Researcher: This site on a Geobacteraceae ferritin is a helical surface where leucine, phenylalanine and methionine lie among charged and polar side chains. How does a binder cover the greasy parts while satisfying their neighbours? We begin with an 80-residue minibinder.

The target is MNVFDCAIKIEEEARKYYETISSQSSEPDMKHLFTMLAASEEEFRDQLVNLKTTLAPELAKADAMDGAACSFRPLLTERELLEIVKDDHDLYQLSMREVEEEIRFYEELAAKTKDPATRNCLKMLAEEERRHLSVVENIYEFVEAPKTYLAWGEFSNLKDL

The starting binder is GKESAKFALLAIKKAVEQGKSAKAAVSIAKLPLRMIEFEGGYDPEILEKLQELIEQLKNGEISTEEFAERFIEILEKLIQ

The two are predicted to dock like this:
């Protein structure tokens, strides 16, 4: 599979992971955070699909990715995360660690990739996940603010481009 | 080298060929455009012109046709 098919698969699996946690959580902050993370992964996936569709003929030059390597691999399963989180501090710290693992995963794939174009695409994917981490960090810092919740699009750098 | 700019240029050209608006073309190329700053090795004066042109588009200060022509030209210079 090409690098965009690989990334689309991983991001869809991540979206489902976050959606499952959101739907199964009884904690409002956990439900809100993972709803926002699921929406973020969906937006990222949709951007990848749009880019792939626009460039389809030119992607014939992209390296083939091993399908087995193209899997979302969270540090904690949905069940484990739902059982471990006890308060907001743990919620945001564990969530940031999961996003950091996604970044590390793309960076490791990039380091093992010899083709410069494919390697740069994987670094691009890592950097976009780093923007998601920044959003989680901003929500965490804002959590003790007034009762107004942050809308994803109002604080995302993605909205401005 | 300069893979991000080459990727952005290809995305913009393909979007324009498909009849997409300037804003749609930039949206399609958003990921590689953002990667330009991270990749590094680009002339900062040319990067500034690229960013300025995006701002003119956002503010409605430039037509779609003028934007596409100049944006492609700037990206081509960025690749040199």
């Amino acid at each position: 599979m090409n690098v965009f098919d690989c990334a689309i698969k991983i991001e869809e699996e991540a979206r489902k992971y976050y959606e499952t946690i959101s739907s199964q959580s009884s904690e409002p902050d956990m439900k809100h955070l993972f709803t926002m993370l699921a929406a973020s992964e969906e937006e990222f996936r949709d951007q990848l699909v749009n880019l792939k569709t626009t460039l389809a003929p030119e992607l014939a030059k992209a390296d083939a990715m091993d399908g087995a390597a193209c899997s979302f691999r969270p540090l904690l399963t949905e069940r484990e995360l739902l059982e471990i989180v006890k308060d907001d501090h743990d919620l945001y710290q564990l969530s940031m660690r999961e996003v950091e693992e996604e970044i590390r995963f793309y960076e490791e794939l990039a380091a093992k990739t010899k083709d410069p174009a494919t390697r740069n695409c994987l670094k691009m994917l890592a950097e976009e996940e780093r923007r998601h981490l920044s959003v989680v960090e901003n929500i965490y810092e804002f959590v003790e603010a007034p009762k107004t919740y942050l809308a994803w699009g109002e604080f995302s750098n993605l909205k401005d481009l | 080298g300069k893979e991000s700019a080459k990727f952005a240029l290809l995305a913009i050209k393909k979007a324009v060929e498909q009849g997409k608006s300037a804003k749609a073309a930039v949206s399609i190329a958003k990921l590689p455009l953002r990667m330009i700053e991270f990749e590094g090795g680009y002339d900062p004066e040319i990067l500034e012109k690229l960013q300025e042109l995006i701002e003119q588009l956002k503010n409605g200060e430039i037509s779609t046709e003028e934007f596409a022509e100049r944006f492609i030209e700037i990206l081509e210079k960025l690749i040199q």

Modeller: Every effect here rests on how a structure prediction model judges the interface, so structures and outcomes are computed, not measured. The binder presents its first two helices, with Phe7, Ile28, Leu31 and Met35 against the target's hydrophobic patch. This design is the current lead.

Researcher: What if the binder changes leucine 10 to arginine, leucine 31 to arginine and proline 32 to glutamine?

Modeller: That mutant is a far poorer predicted binder. The binder's Leu31 lies against target Phe44, Leu48 and Met124, and its Leu10 against target Leu55. Burying charge there is plausibly costly, but the mutant has no reliable placement, so its contacts are unknown.

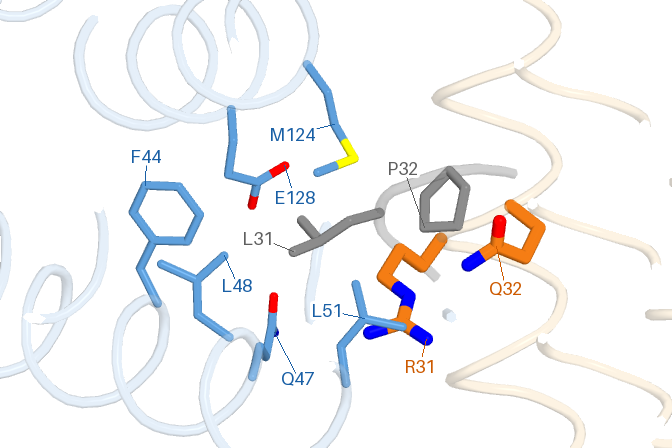
Leucine 31 to arginine and proline 32 to glutamine, overlaid on the lead's pose near target Phe44, Leu48 and Met124, with old side chains gray, new ones orange and target residues blue. Here and below, any dashes link polar atoms that lie close in one sampled model; some don't hold up in repeat predictions, and the text doesn't count them.

Researcher: And alanine 24 to serine with lysine 58 to glutamate?

Modeller: It ranks much lower, with no dependable pose. The binder's Ala24 makes no lasting contact and its Lys58 only grazes target Asp160, so the contacts do not explain the drop.

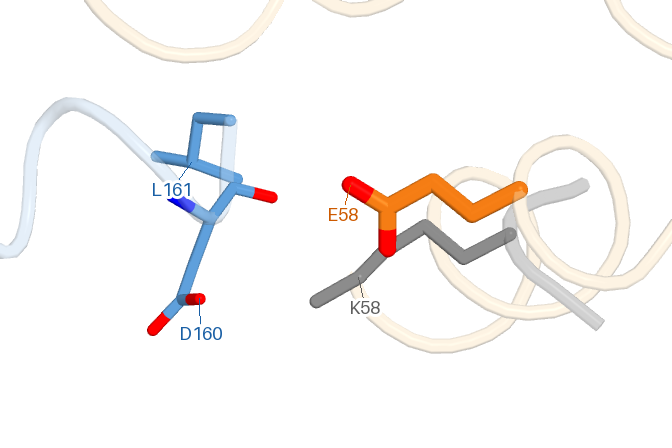
Lysine 58 to glutamate, overlaid on the lead's pose near target Asp160 and Leu161.

Researcher: Isoleucine 28 to glutamate, plus arginine 34 to lysine?

Modeller: These are predicted to impair binding severely. The binder's Ile28 rests on target Asn50, Leu51 and Thr54, where a carboxylate might be hard to bury. Its Arg34 forms a salt bridge with target Glu128; lysine keeps the charge but offers fewer hydrogen bonds. The docking becomes uncertain, and either mutation could be responsible.

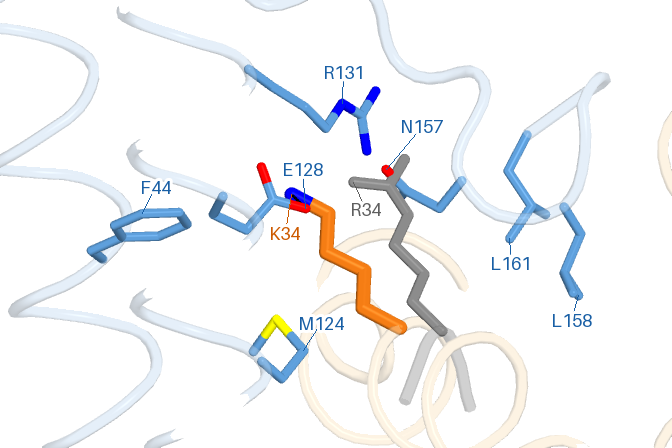
Arginine 34 to lysine near target Glu128 and Arg131.

Researcher: How about leucine 10 to valine, arginine 34 to leucine and phenylalanine 38 to tyrosine?

Modeller: Expect a much weaker binder, without a settled pose. Valine has less reach toward target Leu55, leucine cannot pair with target Glu128, and tyrosine adds a hydroxyl to the ring that lies on target Glu127. Their effects cannot be separated.

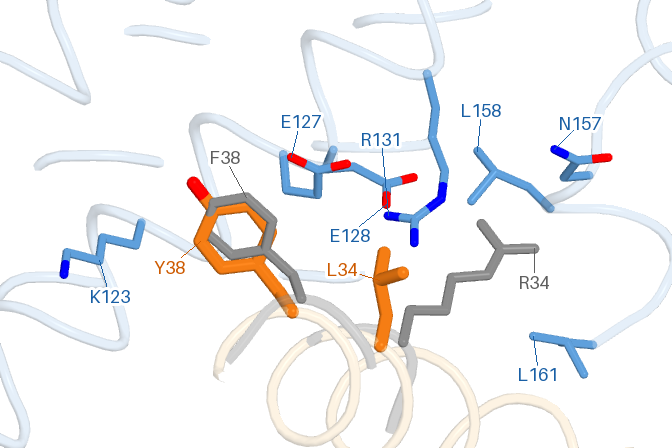
Arginine 34 to leucine and phenylalanine 38 to tyrosine, overlaid on the lead's pose near target Glu127 and Glu128.

Researcher: Glutamine 18 to arginine, proline 32 to alanine and arginine 34 to glutamate?

Modeller: This mutant ranks far lower and finds no clear position. The binder's Gln18 hydrogen-bonds to the backbone of target Thr54, which a longer side chain may miss. Glutamate at binder position 34 could attract target Arg131, but could also repel target Glu128.

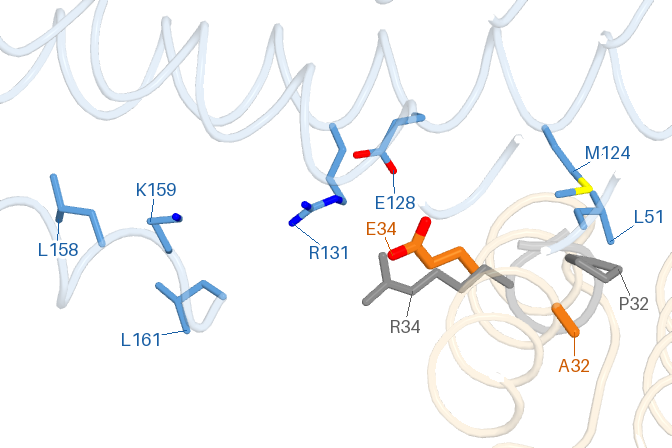
Arginine 34 to glutamate and proline 32 to alanine near target Leu51, Glu128 and Arg131.

Researcher: What about lysine 14 to serine and phenylalanine 38 to asparagine?

Modeller: It is a poorer predicted binder. The binder's Lys14 lies along target Leu55 and pairs with target Glu58, while its Phe38 covers target Glu127. Smaller, polar replacements presumably cover less, though the uncertain pose cannot confirm that.

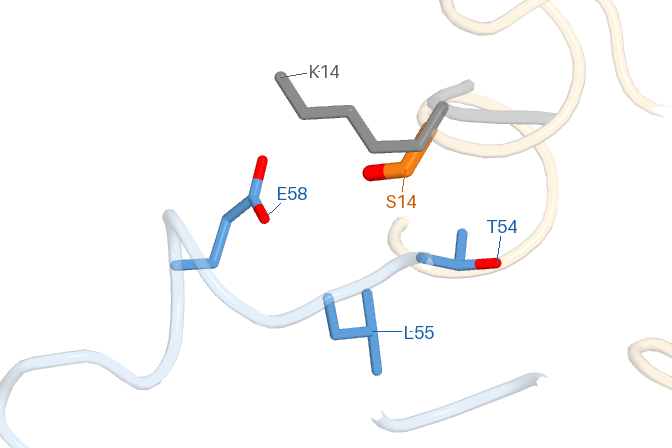
Lysine 14 to serine near target Leu55 and Glu58.

Researcher: Take glutamate 3 to tyrosine, proline 32 to leucine and phenylalanine 38 to lysine.

Modeller: Together they are predicted to impair binding greatly, leaving no trustworthy pose. The binder's Glu3 sits against target Pro116, Ala117 and Asn120, where a ring might crowd, and its Pro32 only brushes the target. Lysine could pair with target Glu127, but lacks phenylalanine's flat packing face.

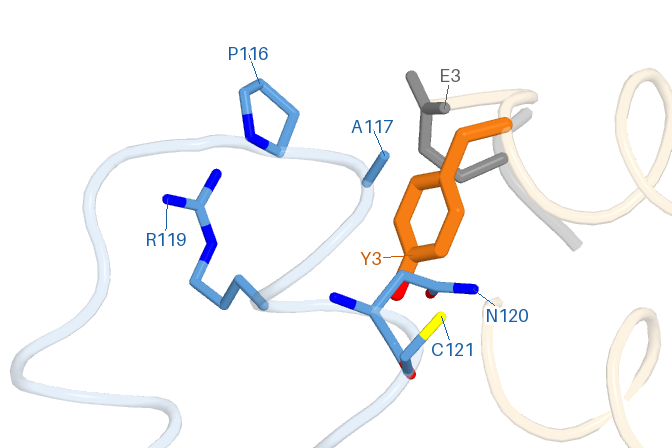
Glutamate 3 to tyrosine, overlaid on the lead's pose near target Pro116, Ala117 and Asn120.

Researcher: Serine 4 to asparagine, with lysine 58 to glutamate?

Modeller: That is expected to be a weaker binder. The binder's Ser4 hydrogen-bonds to target Asn120, and the longer asparagine may not fit the same spacing. With an unresolved pose and a second mutation present, that remains an inference.

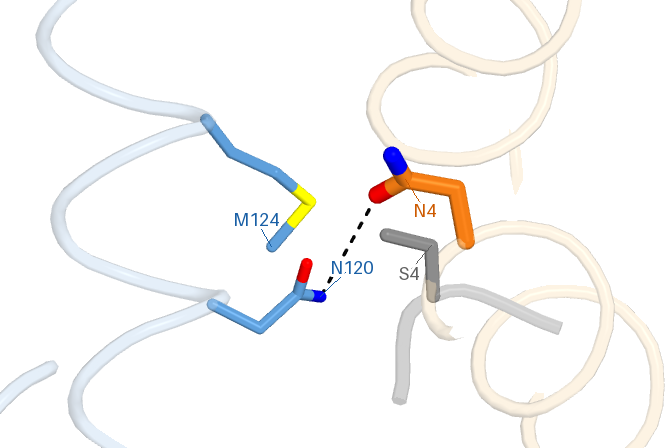
Serine 4 to asparagine near target Asn120 and Met124.

Researcher: Glutamate 3 to glycine, leucine 10 to isoleucine and lysine 14 to tyrosine?

Modeller: The mutant ranks far lower and docks unconvincingly. Glycine removes the side chain touching target Pro116 and tends to loosen helices. Isoleucine changes the shape offered to target Leu55, and tyrosine cannot form the salt bridge with target Glu58. Any of these may contribute.

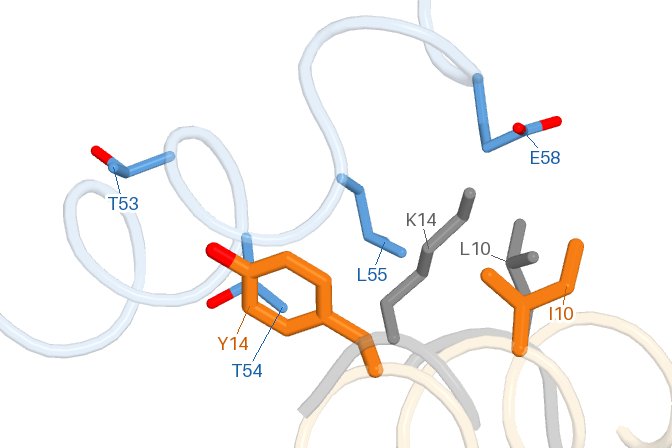
Lysine 14 to tyrosine and leucine 10 to isoleucine, overlaid on the lead's pose near target Leu55 and Glu58.

Researcher: And lysine 30 to glutamine with glutamate 39 to threonine?

Modeller: It is a much poorer predicted binder, again with no firm placement. The binder's Lys30 touches target Leu158 and hydrogen-bonds to its backbone, which the shorter glutamine may not reach. The binder's Glu39 hardly meets target Asn120, though threonine is less suited to a helix.

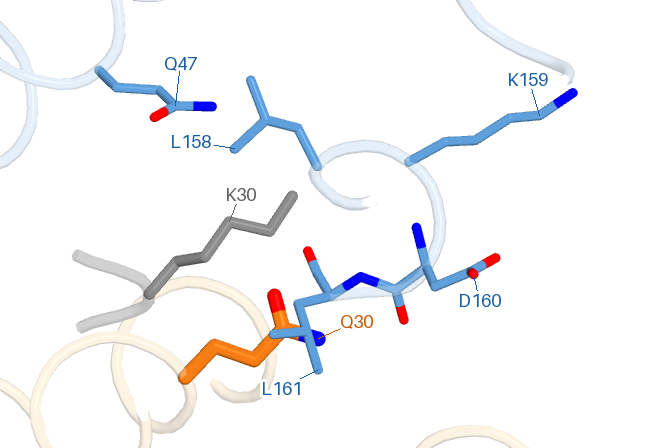
Lysine 30 to glutamine, overlaid on the lead's pose near target Leu158.

Researcher: Arginine 34 to tyrosine and glutamate 39 to aspartate?

Modeller: Predicted binding is badly impaired, and the pose is indeterminate. Tyrosine would relieve the like-charge approach to target Arg131, but surrenders the salt bridge with target Glu128. Aspartate, a poorer helix former than glutamate, may add to the cost.

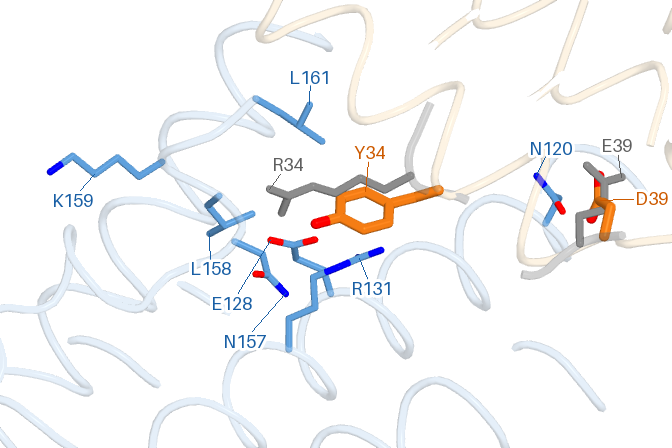
Arginine 34 to tyrosine and glutamate 39 to aspartate, overlaid on the lead's pose near target Asn120, Glu128 and Arg131.

Researcher: What of glutamate 3 to leucine, isoleucine 28 to threonine and arginine 34 to leucine?

Modeller: This is expected to be a far weaker binder, with no credible pose. Threonine offers target Leu51 less hydrophobic surface, while the leucines remove charges beside target Asn120 and Glu128, plausibly a poor match for those polar surroundings. The starting design remains the current lead.

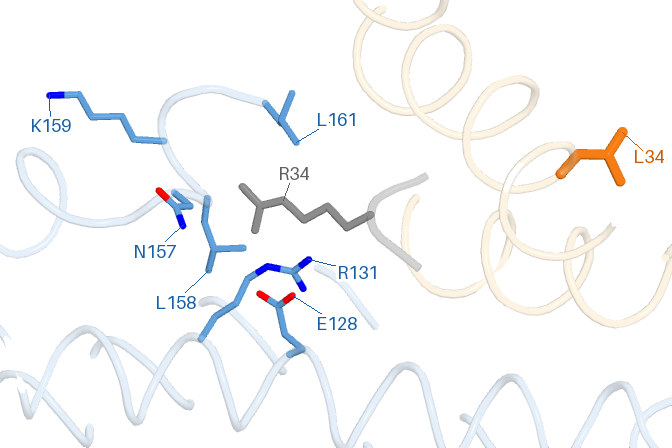
Arginine 34 to leucine, overlaid on the lead's pose near target Glu128 and Arg131.

Researcher: How about alanine 24 to serine, valine 26 to isoleucine and isoleucine 74 to asparagine?

Modeller: That mutant is a better predicted binder and becomes the current lead. None of these positions steadily touches the target before or after, yet the pose shifts. The binder's Arg34 trades target Glu128 for a salt bridge with Glu43 and meets Phe44, while the binder's Lys30 reaches target Gln47. Binder Glu3 loses target Asn120, and binder Phe7 loses target Cys121. The effect seems indirect, perhaps through the binder's own helix packing, and no single mutation can be credited.

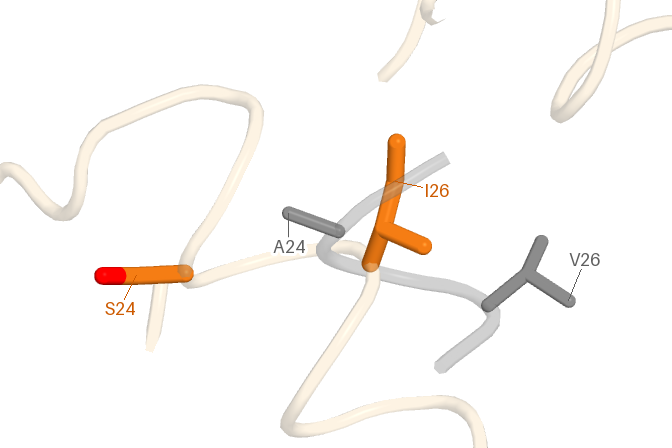
Valine 26 to isoleucine and alanine 24 to serine, with no target residue close enough to draw.

Researcher: On that lead, what do proline 32 to leucine and lysine 58 to glutamate do?

Modeller: They are predicted to improve binding greatly, and both are carried forward. Oddly, the binder's Leu32 only skims target Leu51, which the proline rested against, and binder position 58 has no steady contact either way. Elsewhere, binder Ala11, Lys20 and Ile28 gain target Leu55, Thr54 and Asn50, respectively. Binder Phe7, Lys30 and Leu31 lose target Phe4, Gln47 and Met124. Removing proline may regularize the second helix, but both mutations appeared in earlier mutants that ranked lower, so any benefit probably depends on context.

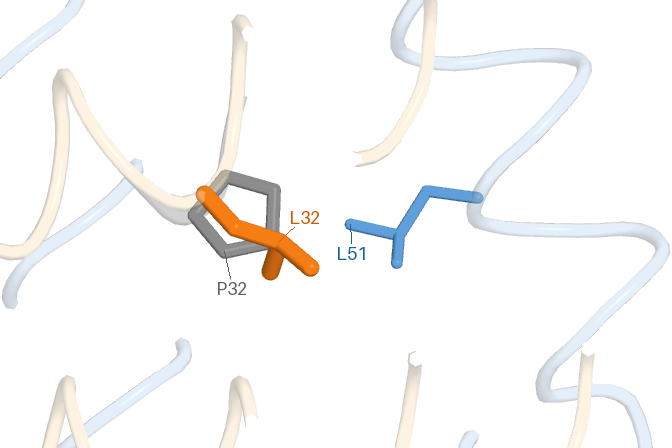
Proline 32 to leucine near target Leu51.

Researcher: From there, lysine 20 to glutamate and arginine 34 to methionine?

Modeller: The mutant ranks far below the current lead and cannot be placed reliably. The binder's loop residue Lys20 hydrogen-bonds to target Thr53 and touches Thr54, and glutamate cannot act as the donor. The binder's Arg34 now lies on target Phe44 and Met124 and again pairs with Glu128. Methionine might keep the packing, but not the salt bridge.

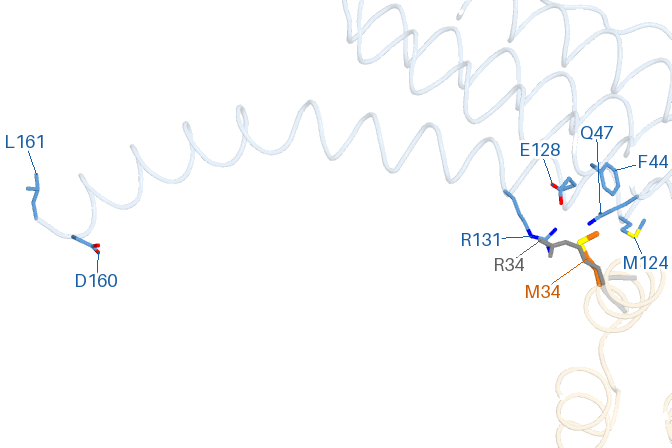
Arginine 34 to methionine near target Phe44, Met124 and Glu128.

Researcher: Which design is best overall?

Modeller: The one carrying alanine 24 to serine, valine 26 to isoleucine, proline 32 to leucine, lysine 58 to glutamate and isoleucine 74 to asparagine. It ranks far above the start, with a confidently predicted interface.

Its sequence is GKESAKFALLAIKKAVEQGKSAKSAISIAKLLLRMIEFEGGYDPEILEKLQELIEQLENGEISTEEFAERFIENLEKLIQ

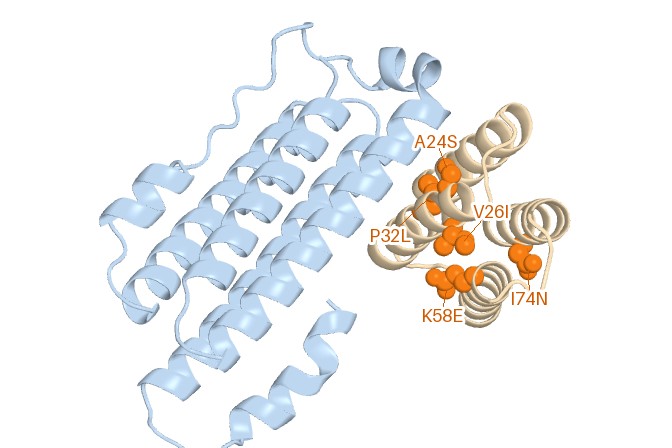
The whole final complex, with the target pale blue, the binder pale orange and side chains that differ from the start as orange spheres.

Researcher: So what does this target want from a binder?

Modeller: The predictions favor a hydrophobic centre. Binder Phe7, Leu10, Ala11 and Ile28 cover the patch around target Leu51 and Leu55, binder Leu31 meets target Phe44 and Leu48, and binder Met35 and Phe38 cover target Met124. Around that centre they favor hydrogen-bonding side chains: binder Ser4, Gln18, Lys20 and Ser27 engage target Asn120, the Thr54 backbone, Thr53 and Asn50, respectively. Binder position 34 appears to need arginine, which supplies both packing and a positive charge for a target glutamate. Every mutant replacing it ranks far lower, although each carries other mutations too.

Avoid putting charge into the hydrophobic centre, shrinking its side chains or disturbing the polar contacts around it. The predicted gains come from combined mutations away from the main contacts, including removal of a helical proline, with the residues that carry the interface left intact.